Target, adenosylmethionine decarboxylase from Bacteroidota: MVGKHFILDVFECDERSISFVKSIQELCNNLVKVLELKKVEEAYKQFQPVGVTGILLLEESHLSIHTWPEKRYVALDIFSCKSFDTSKVEDLVIQCFQTKILKPTLIDRG

Starting nanobody: EVQLLESGGGEVQPGGSLRLSCAASGFTFSRAALSWYRQAPGKQREWVSTIYRRGLTLYAESVKGRFTISRDNAKNTLYLQMSSLRAEDTAVYYCATLKQPWGDLFGPDDNYWGQGTLVTVKP

Modelled complex:
Amino acid sequence: MVGKHFILDVFECDERSISFVKSIQELCNNLVKVLELKKVEEAYKQFQPVGVTGILLLEESHLSIHTWPEKRYVALDIFSCKSFDTSKVEDLVIQCFQTKILKPTLIDRG
Amino acid sequence: EVQLLESGGGEVQPGGSLRLSCAASGFTFSRAALSWYRQAPGKQREWVSTIYRRGLTLYAESVKGRFTISRDNAKNTLYLQMSSLRAEDTAVYYCATLKQPWGDLFGPDDNYWGQGTLVTVKP
């Protein structure tokens, strides 16, 4: 086993909270801080009129996020060689996206 | 109207402790993320700590292990327990909450602020 891949489907999100890069970038930066990971590089794409794709290269892993405000849905992926607390991910997502409807999946890789 | 009223500041010797309070009104306290910031003379306001609605806490590296943020939703009050205080902790401490859960892409400021409470740590 070389790492864990946490896949989080988030439903019934507040549309405004998931529409724009600034909001998603802030969540991703808070996730990196909370999980004690280290960001190396990042890229974000703002879709029109709303919707975001974000990708973060982490020191030993990656994080990606895709939002569909029109569906009130977010797909969040975190892969890391280091252990991380998935309940902290859920807590931040619930706060930021104002929803409690989550579908988590945790997969061992390797 | 959102109101944030800090209290509990004062003068303390190095290594001492203080507990700051922030009484809040005008918004749904239990759903809000709440933060402490501080501003030393001649410096920019800096983030200290945040507590989220489900109790997740975050701390600036400079205060981690020494400060504890907490909230009492029944009293609409935010707290900052400060321990092992150092001279560099001297600042005006501000209670803050976001105007929007996600911030405003077109607004100049994203927080409501209190008036602040002064903490002085003697050299």

The site was mostly helical, spanning target residues Ser17 to Val34 and Lys88 to Cys96, plus Gln98 and Lys100 in a loop. The nanobody's CDR3 mainly covered the first stretch, and CDR1 and CDR2 the second. Numbering is sequential along each chain, not by an antibody scheme. All structures and outcomes came from comparing computed models, and nothing was measured.

## Trial 1: Tyr52 and Gly103

Serine went in place of binder Tyr52, which grazed target Gln95, and phenylalanine in place of Gly103, which had no consistent contact. The pair was predicted to weaken binding relative to the start. The variant could not be placed reliably, and neither swap could be blamed individually.

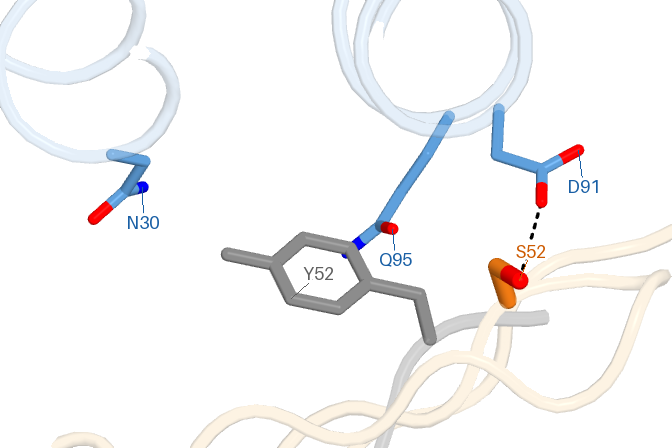
Serine (orange) in place of Tyr52 (gray), with target Asn30, Asp91 and Gln95 (blue). The close-ups each come from a single predicted structure, whose polar contacts are dashed; some don't hold up in repeat predictions, and the text doesn't count them.

## Trial 2: Arg54 and Pro101

Valine replaced Arg54, which lay against target Ile94 and salt-bridged Asp91, and glycine replaced Pro101, which rested on target Gln98. Predicted binding fell below the running best. No dependable pose emerged, but losing a charge pair or loosening CDR3 could have contributed.

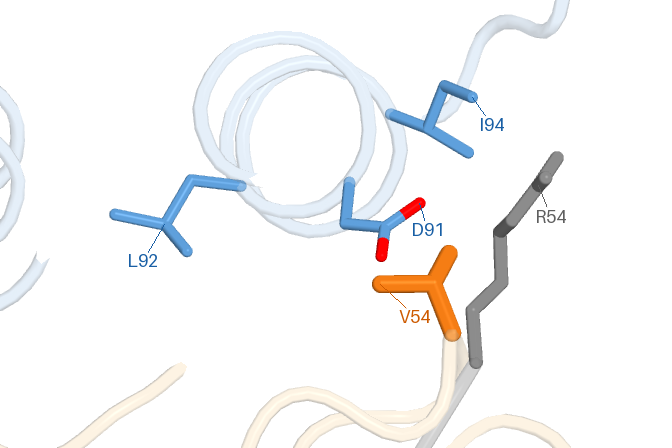
Valine in place of Arg54, overlaid on the earlier pose, with target Asp91, Leu92 and Ile94.

## Trial 3: Arg53

Glutamine went in place of Arg53, which made a backbone hydrogen bond to target Gln95 and sat near target Lys100. The computed verdict was a gain, making this the running best. Gln53 kept the bond and added packing against target Ile94. A neutral side chain probably relieved repulsion from the positive lysine while staying long enough to pack.

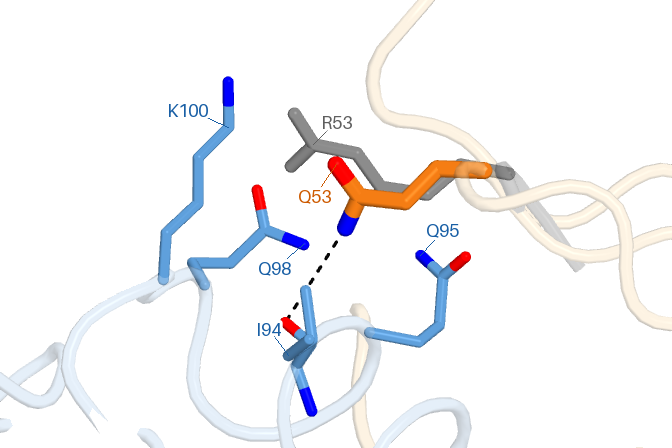
Glutamine in place of Arg53, with target Ile94, Gln95, Gln98 and Lys100.

## Trial 4: Arg54 and Phe106

Serines replaced both Arg54, now resting on target Ile94, and Phe106, which covered target Asn30, Lys33 and Val34. The bottom line was much poorer predicted binding. The model found no convincing pose, plausibly because serine is too small and polar to reproduce either residue's packing.

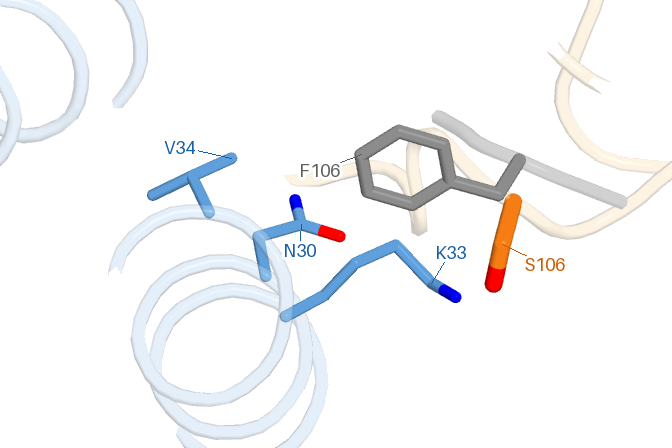
Serine in place of Phe106, with target Asn30, Lys33 and Val34.

## Trial 5: Leu56 and Leu105

Isoleucine replaced Leu56, which lay against target Lys88 and Asp91, and phenylalanine replaced Leu105, which touched target Asn30. Modelled affinity was far below that of the running best, and the pose was uncertain. Both positions stayed hydrophobic, which suggested a problem of shape.

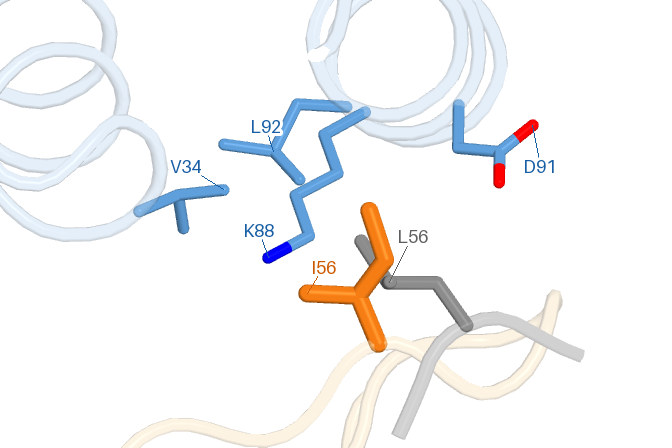
Isoleucine in place of Leu56, with target Val34, Lys88, Asp91 and Leu92.

## Trial 6: Tyr52 and Trp102

Asparagine went in place of Tyr52, now against target Leu92, and glutamate in place of Trp102, which spanned target Arg16, Ser17 and Ser23. Together they were predicted to weaken binding sharply. No reliable complex emerged. Two aromatic surfaces had gone at once, so this trial alone could not apportion the loss.

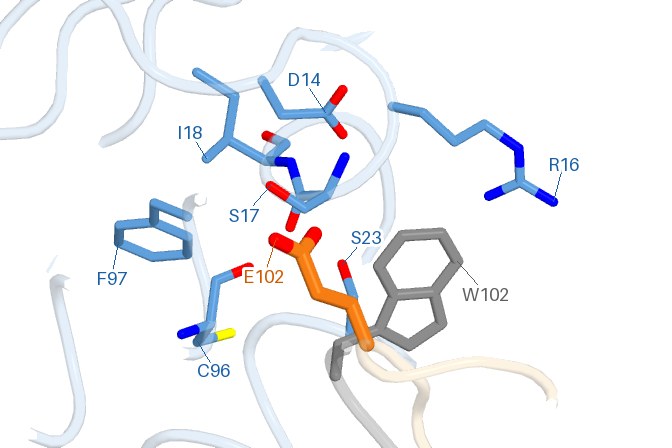
Glutamate in place of Trp102, overlaid on the earlier pose, with target residues including Arg16, Ser17 and Ser23.

## Trial 7: Trp102

Glutamate in place of Trp102 was next tried alone, removing the ring from that same patch. Predicted binding again dropped far below the running best, with no trustworthy pose. This swap was therefore damaging by itself. The patch apparently suited a broad ring better than a negative charge, even with target Arg16 nearby.

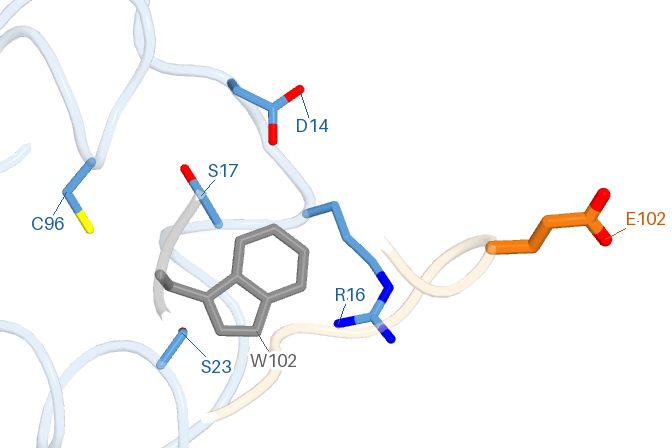
Glutamate alone in place of Trp102, overlaid on the earlier pose, with target Asp14, Arg16, Ser17, Ser23 and Cys96.

## Trial 8: Gly103

Histidine replaced Gly103, which now brushed target Glu26 and Asn30. The computed verdict was roughly neutral, and the swap was not kept. His103 only grazed Glu26, while binder Leu105 lost its packing on Asn30. The added ring seemed to find little to grip.

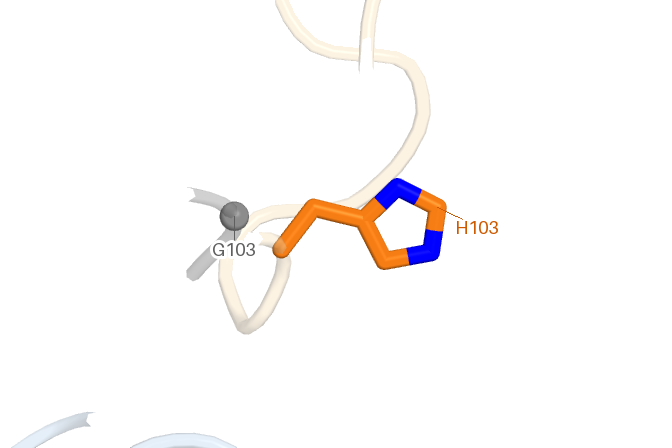
Histidine in place of Gly103, with the old binder overlaid on the new pose and no target residue near enough to draw.

## Trial 9: Leu56

Valine went in place of Leu56, the residue lying against target Lys88 and Asp91. The upshot was much poorer predicted binding, without a settled pose. Valine is shorter and, like the isoleucine in trial 5, branches next to the backbone, so leucine's reach and shape probably mattered.

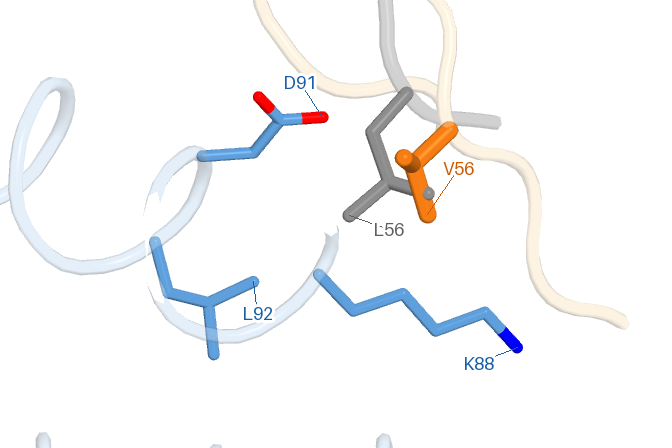
Valine in place of Leu56, with target Lys88, Asp91 and Leu92.

## Trial 10: Arg31

Asparagine replaced Arg31, which hydrogen-bonded to target Gln98 and, through its backbone, to Gln95. Expected affinity was about the same, so the running best kept arginine. Asn31 made backbone hydrogen bonds to both glutamines, and binder Ala33 gained one to Gln95, but binder Leu58 lost contact with target Val34. These changes may have cancelled out.

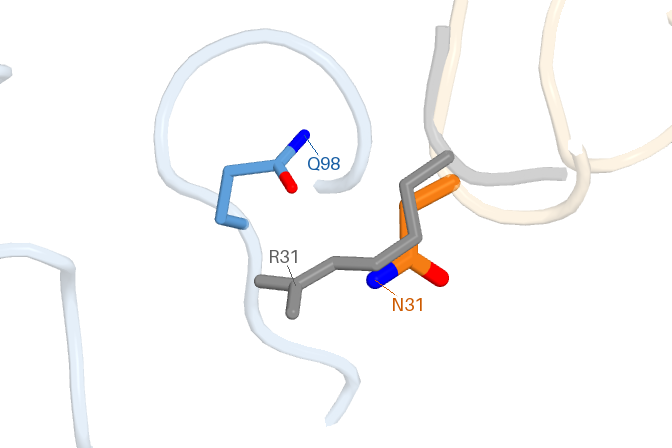
Asparagine in place of Arg31, with target Gln98.

## Trial 11: Gln53 and Gly103

Serine replaced Gln53, which touched target Ile94 and bonded to Gln95, and valine replaced Gly103, which skimmed target Glu26 and Asn30. The pair was predicted to weaken binding greatly, and no pose was dependable. Lost packing at 53, a stiffer loop at 103, or both could have been responsible.

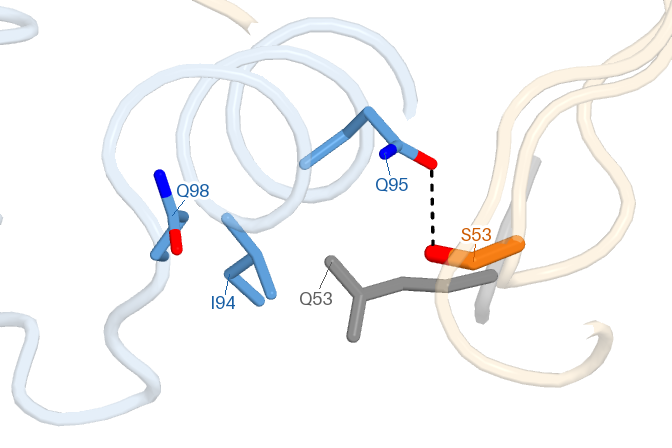
Serine in place of Gln53, with target Ile94, Gln95 and Gln98.

## Trial 12: Tyr52

Arginine went in place of Tyr52, which leaned on target Leu92. The computed call was far weaker binding than the running best. The variant could not be positioned with confidence, perhaps because a charged group was a poor partner for that leucine.

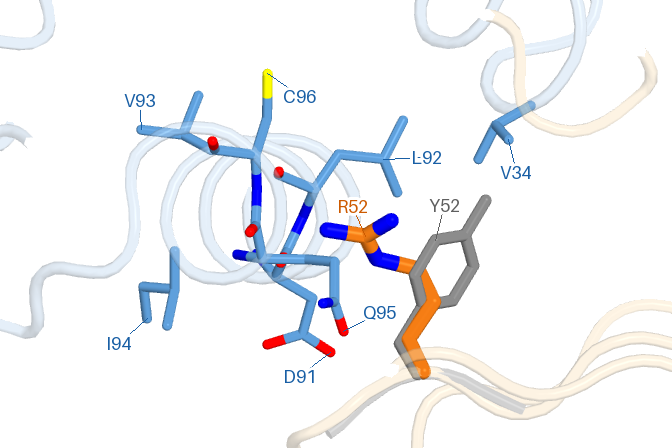
Arginine in place of Tyr52, overlaid on the earlier pose, with target residues including Val34, Asp91, Leu92 and Gln95.

## Trial 13: Ala32 and Gln53

Valine replaced Ala32, which lightly touched target Gln95, and threonine replaced Gln53, which engaged target Ile94 and Gln95. The verdict was a large predicted loss, with no reliable pose. Both new residues branch near the backbone and may have crowded Gln95, though neither was tested alone.

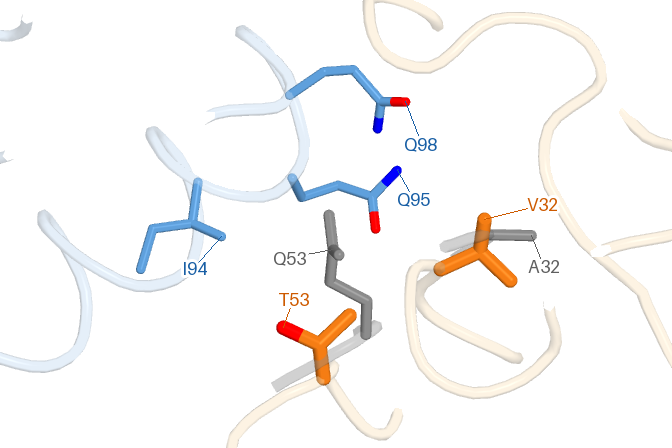
Threonine in place of Gln53 and valine in place of Ala32, with target Ile94, Gln95 and Gln98.

## Trial 14: Leu58 and Asn111

Methionine went in place of Leu58, which sat on target Val34, and leucine in place of Asn111, which had no stable target contact. The bottom line was much better predicted binding, and both swaps joined Gln53 in the running best.

Met58 reached target Lys33 as well as Val34. Binder Arg54, Leu56 and Asp104 gained packing on target Asp91, Leu92 and Glu26, respectively, while binder Trp102, Leu105 and Phe106 lost it on target Ser23, Asn30 and Lys33. Methionine's longer, flexible chain may have fitted better, or Leu111 may have reshaped CDR3 indirectly, so the credit belonged to the pair.

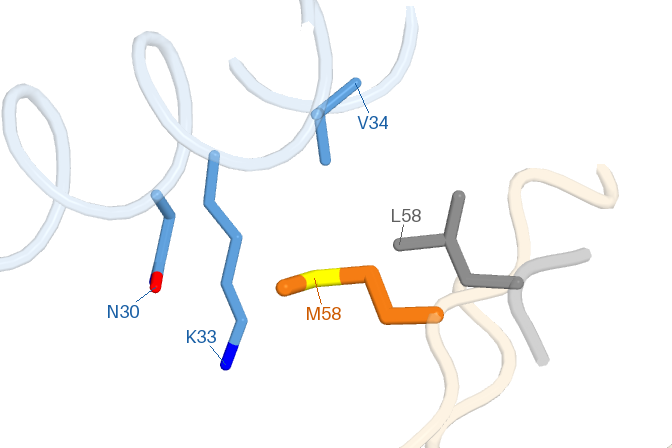
Methionine in place of Leu58, with target Asn30, Lys33 and Val34.

## Trial 15: Tyr52

Leucine replaced Tyr52, which by now contacted target Leu92 and Gln95. Modelled affinity was much higher, and this became the running best.

Leu52 kept both contacts and added target Asp91. Binder Trp102 regained target Ser23, and the backbones of binder Gly103 and Leu105 hydrogen-bonded to target Asn30. Binder Leu56, Met58 and Asp104 gave up the packing they had just gained. A compact hydrophobe probably let the loops seat better while preserving a nonpolar contact that serine, asparagine and arginine were less able to supply.

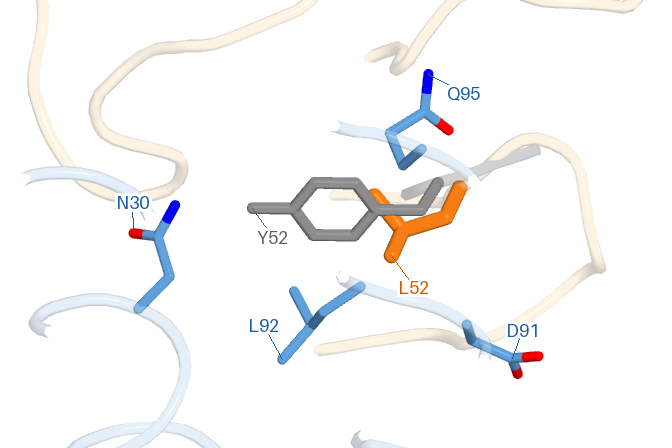
Leucine in place of Tyr52, with target Asn30, Asp91, Leu92 and Gln95.

## Trial 16: Arg31

Lysine went in place of Arg31, which hydrogen-bonded to both the side chain and backbone of target Gln98, and through its own backbone to Gln95. The swap was predicted to weaken binding. Lys31 retained only the Gln95 bond. Since neutral asparagine had been tolerated in an earlier background, bonding to Gln98 probably mattered more than charge.

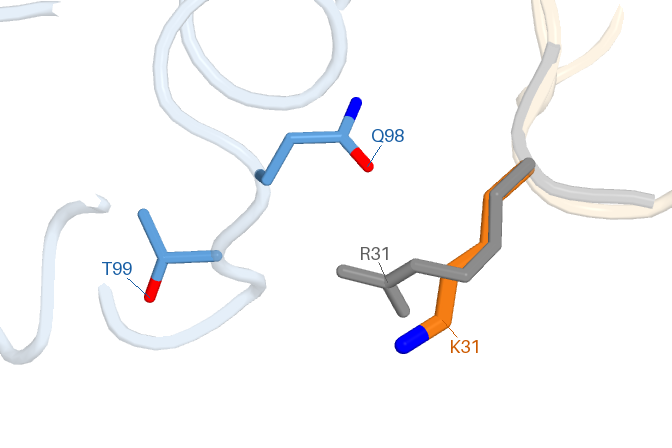
Lysine in place of Arg31, with target Gln98 and Thr99.

## Trial 17: Gln53

Serine alone replaced Gln53, which nestled against target Ile94 and Gln95 and made a backbone hydrogen bond to the latter. Predicted binding fell far below the running best.

Ser53 kept that bond and added another to Gln95, but lost the packing. Binder Arg54 stopped packing against target Asp91, binder Asp104 and Leu105 lost backbone bonds to target Glu26 and Asn30, and binder Asp110 approached the similarly charged Glu26. The extra bond apparently could not make up for glutamine's reach.

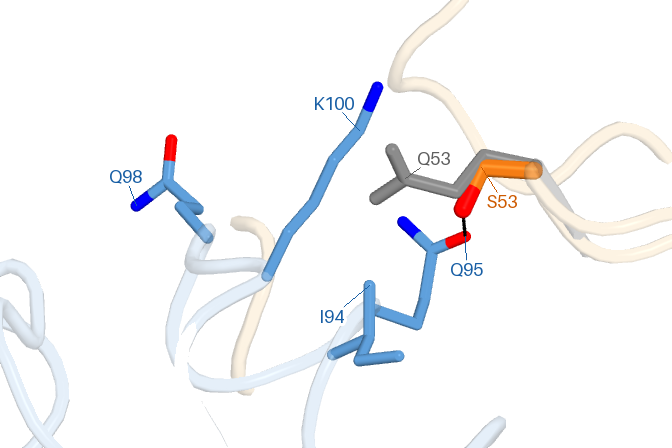
Serine in place of Gln53, with target Ile94, Gln95, Gln98 and Lys100.

## The overall best

The trial 15 design ranked highest, with a confidently modelled interface and far better predicted binding than the start. It carried Leu52, Gln53, Met58 and Leu111.

Its sequence: EVQLLESGGGEVQPGGSLRLSCAASGFTFSRAALSWYRQAPGKQREWVSTILQRGLTMYAESVKGRFTISRDNAKNTLYLQMSSLRAEDTAVYYCATLKQPWGDLFGPDDLYWGQGTLVTVKP

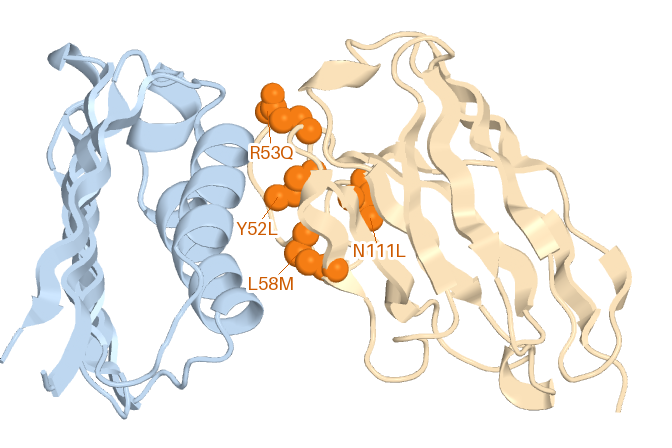
The final complex, with the target pale blue, the binder pale orange and side chains that differ from the start as orange spheres.

## What this target wanted

Along the target helix from Lys88 to Gln95, the predictions favored close CDR2 packing: a compact hydrophobe at 52, a long neutral side chain at 53 and leucine at 56. Binder Arg54 paired with target Asp91, though it was only ever swapped alongside another residue. At binder position 31, they favored a residue able to hydrogen-bond to target Gln98.

Across the site, they favored keeping the large ring of binder Trp102 against target Ser17, Lys22 and Ser23. Hydrophobic binder residues Phe106 and Met58 covered target Val34, with support only from paired swaps, and the CDR3 backbone bonded to target Glu26 and Asn30.

The predictions argued against arginine at 52 or 53, glutamate at 102, lysine at 31, and short side chains at 53 or 56, even when a swap looked conservative or added a hydrogen bond.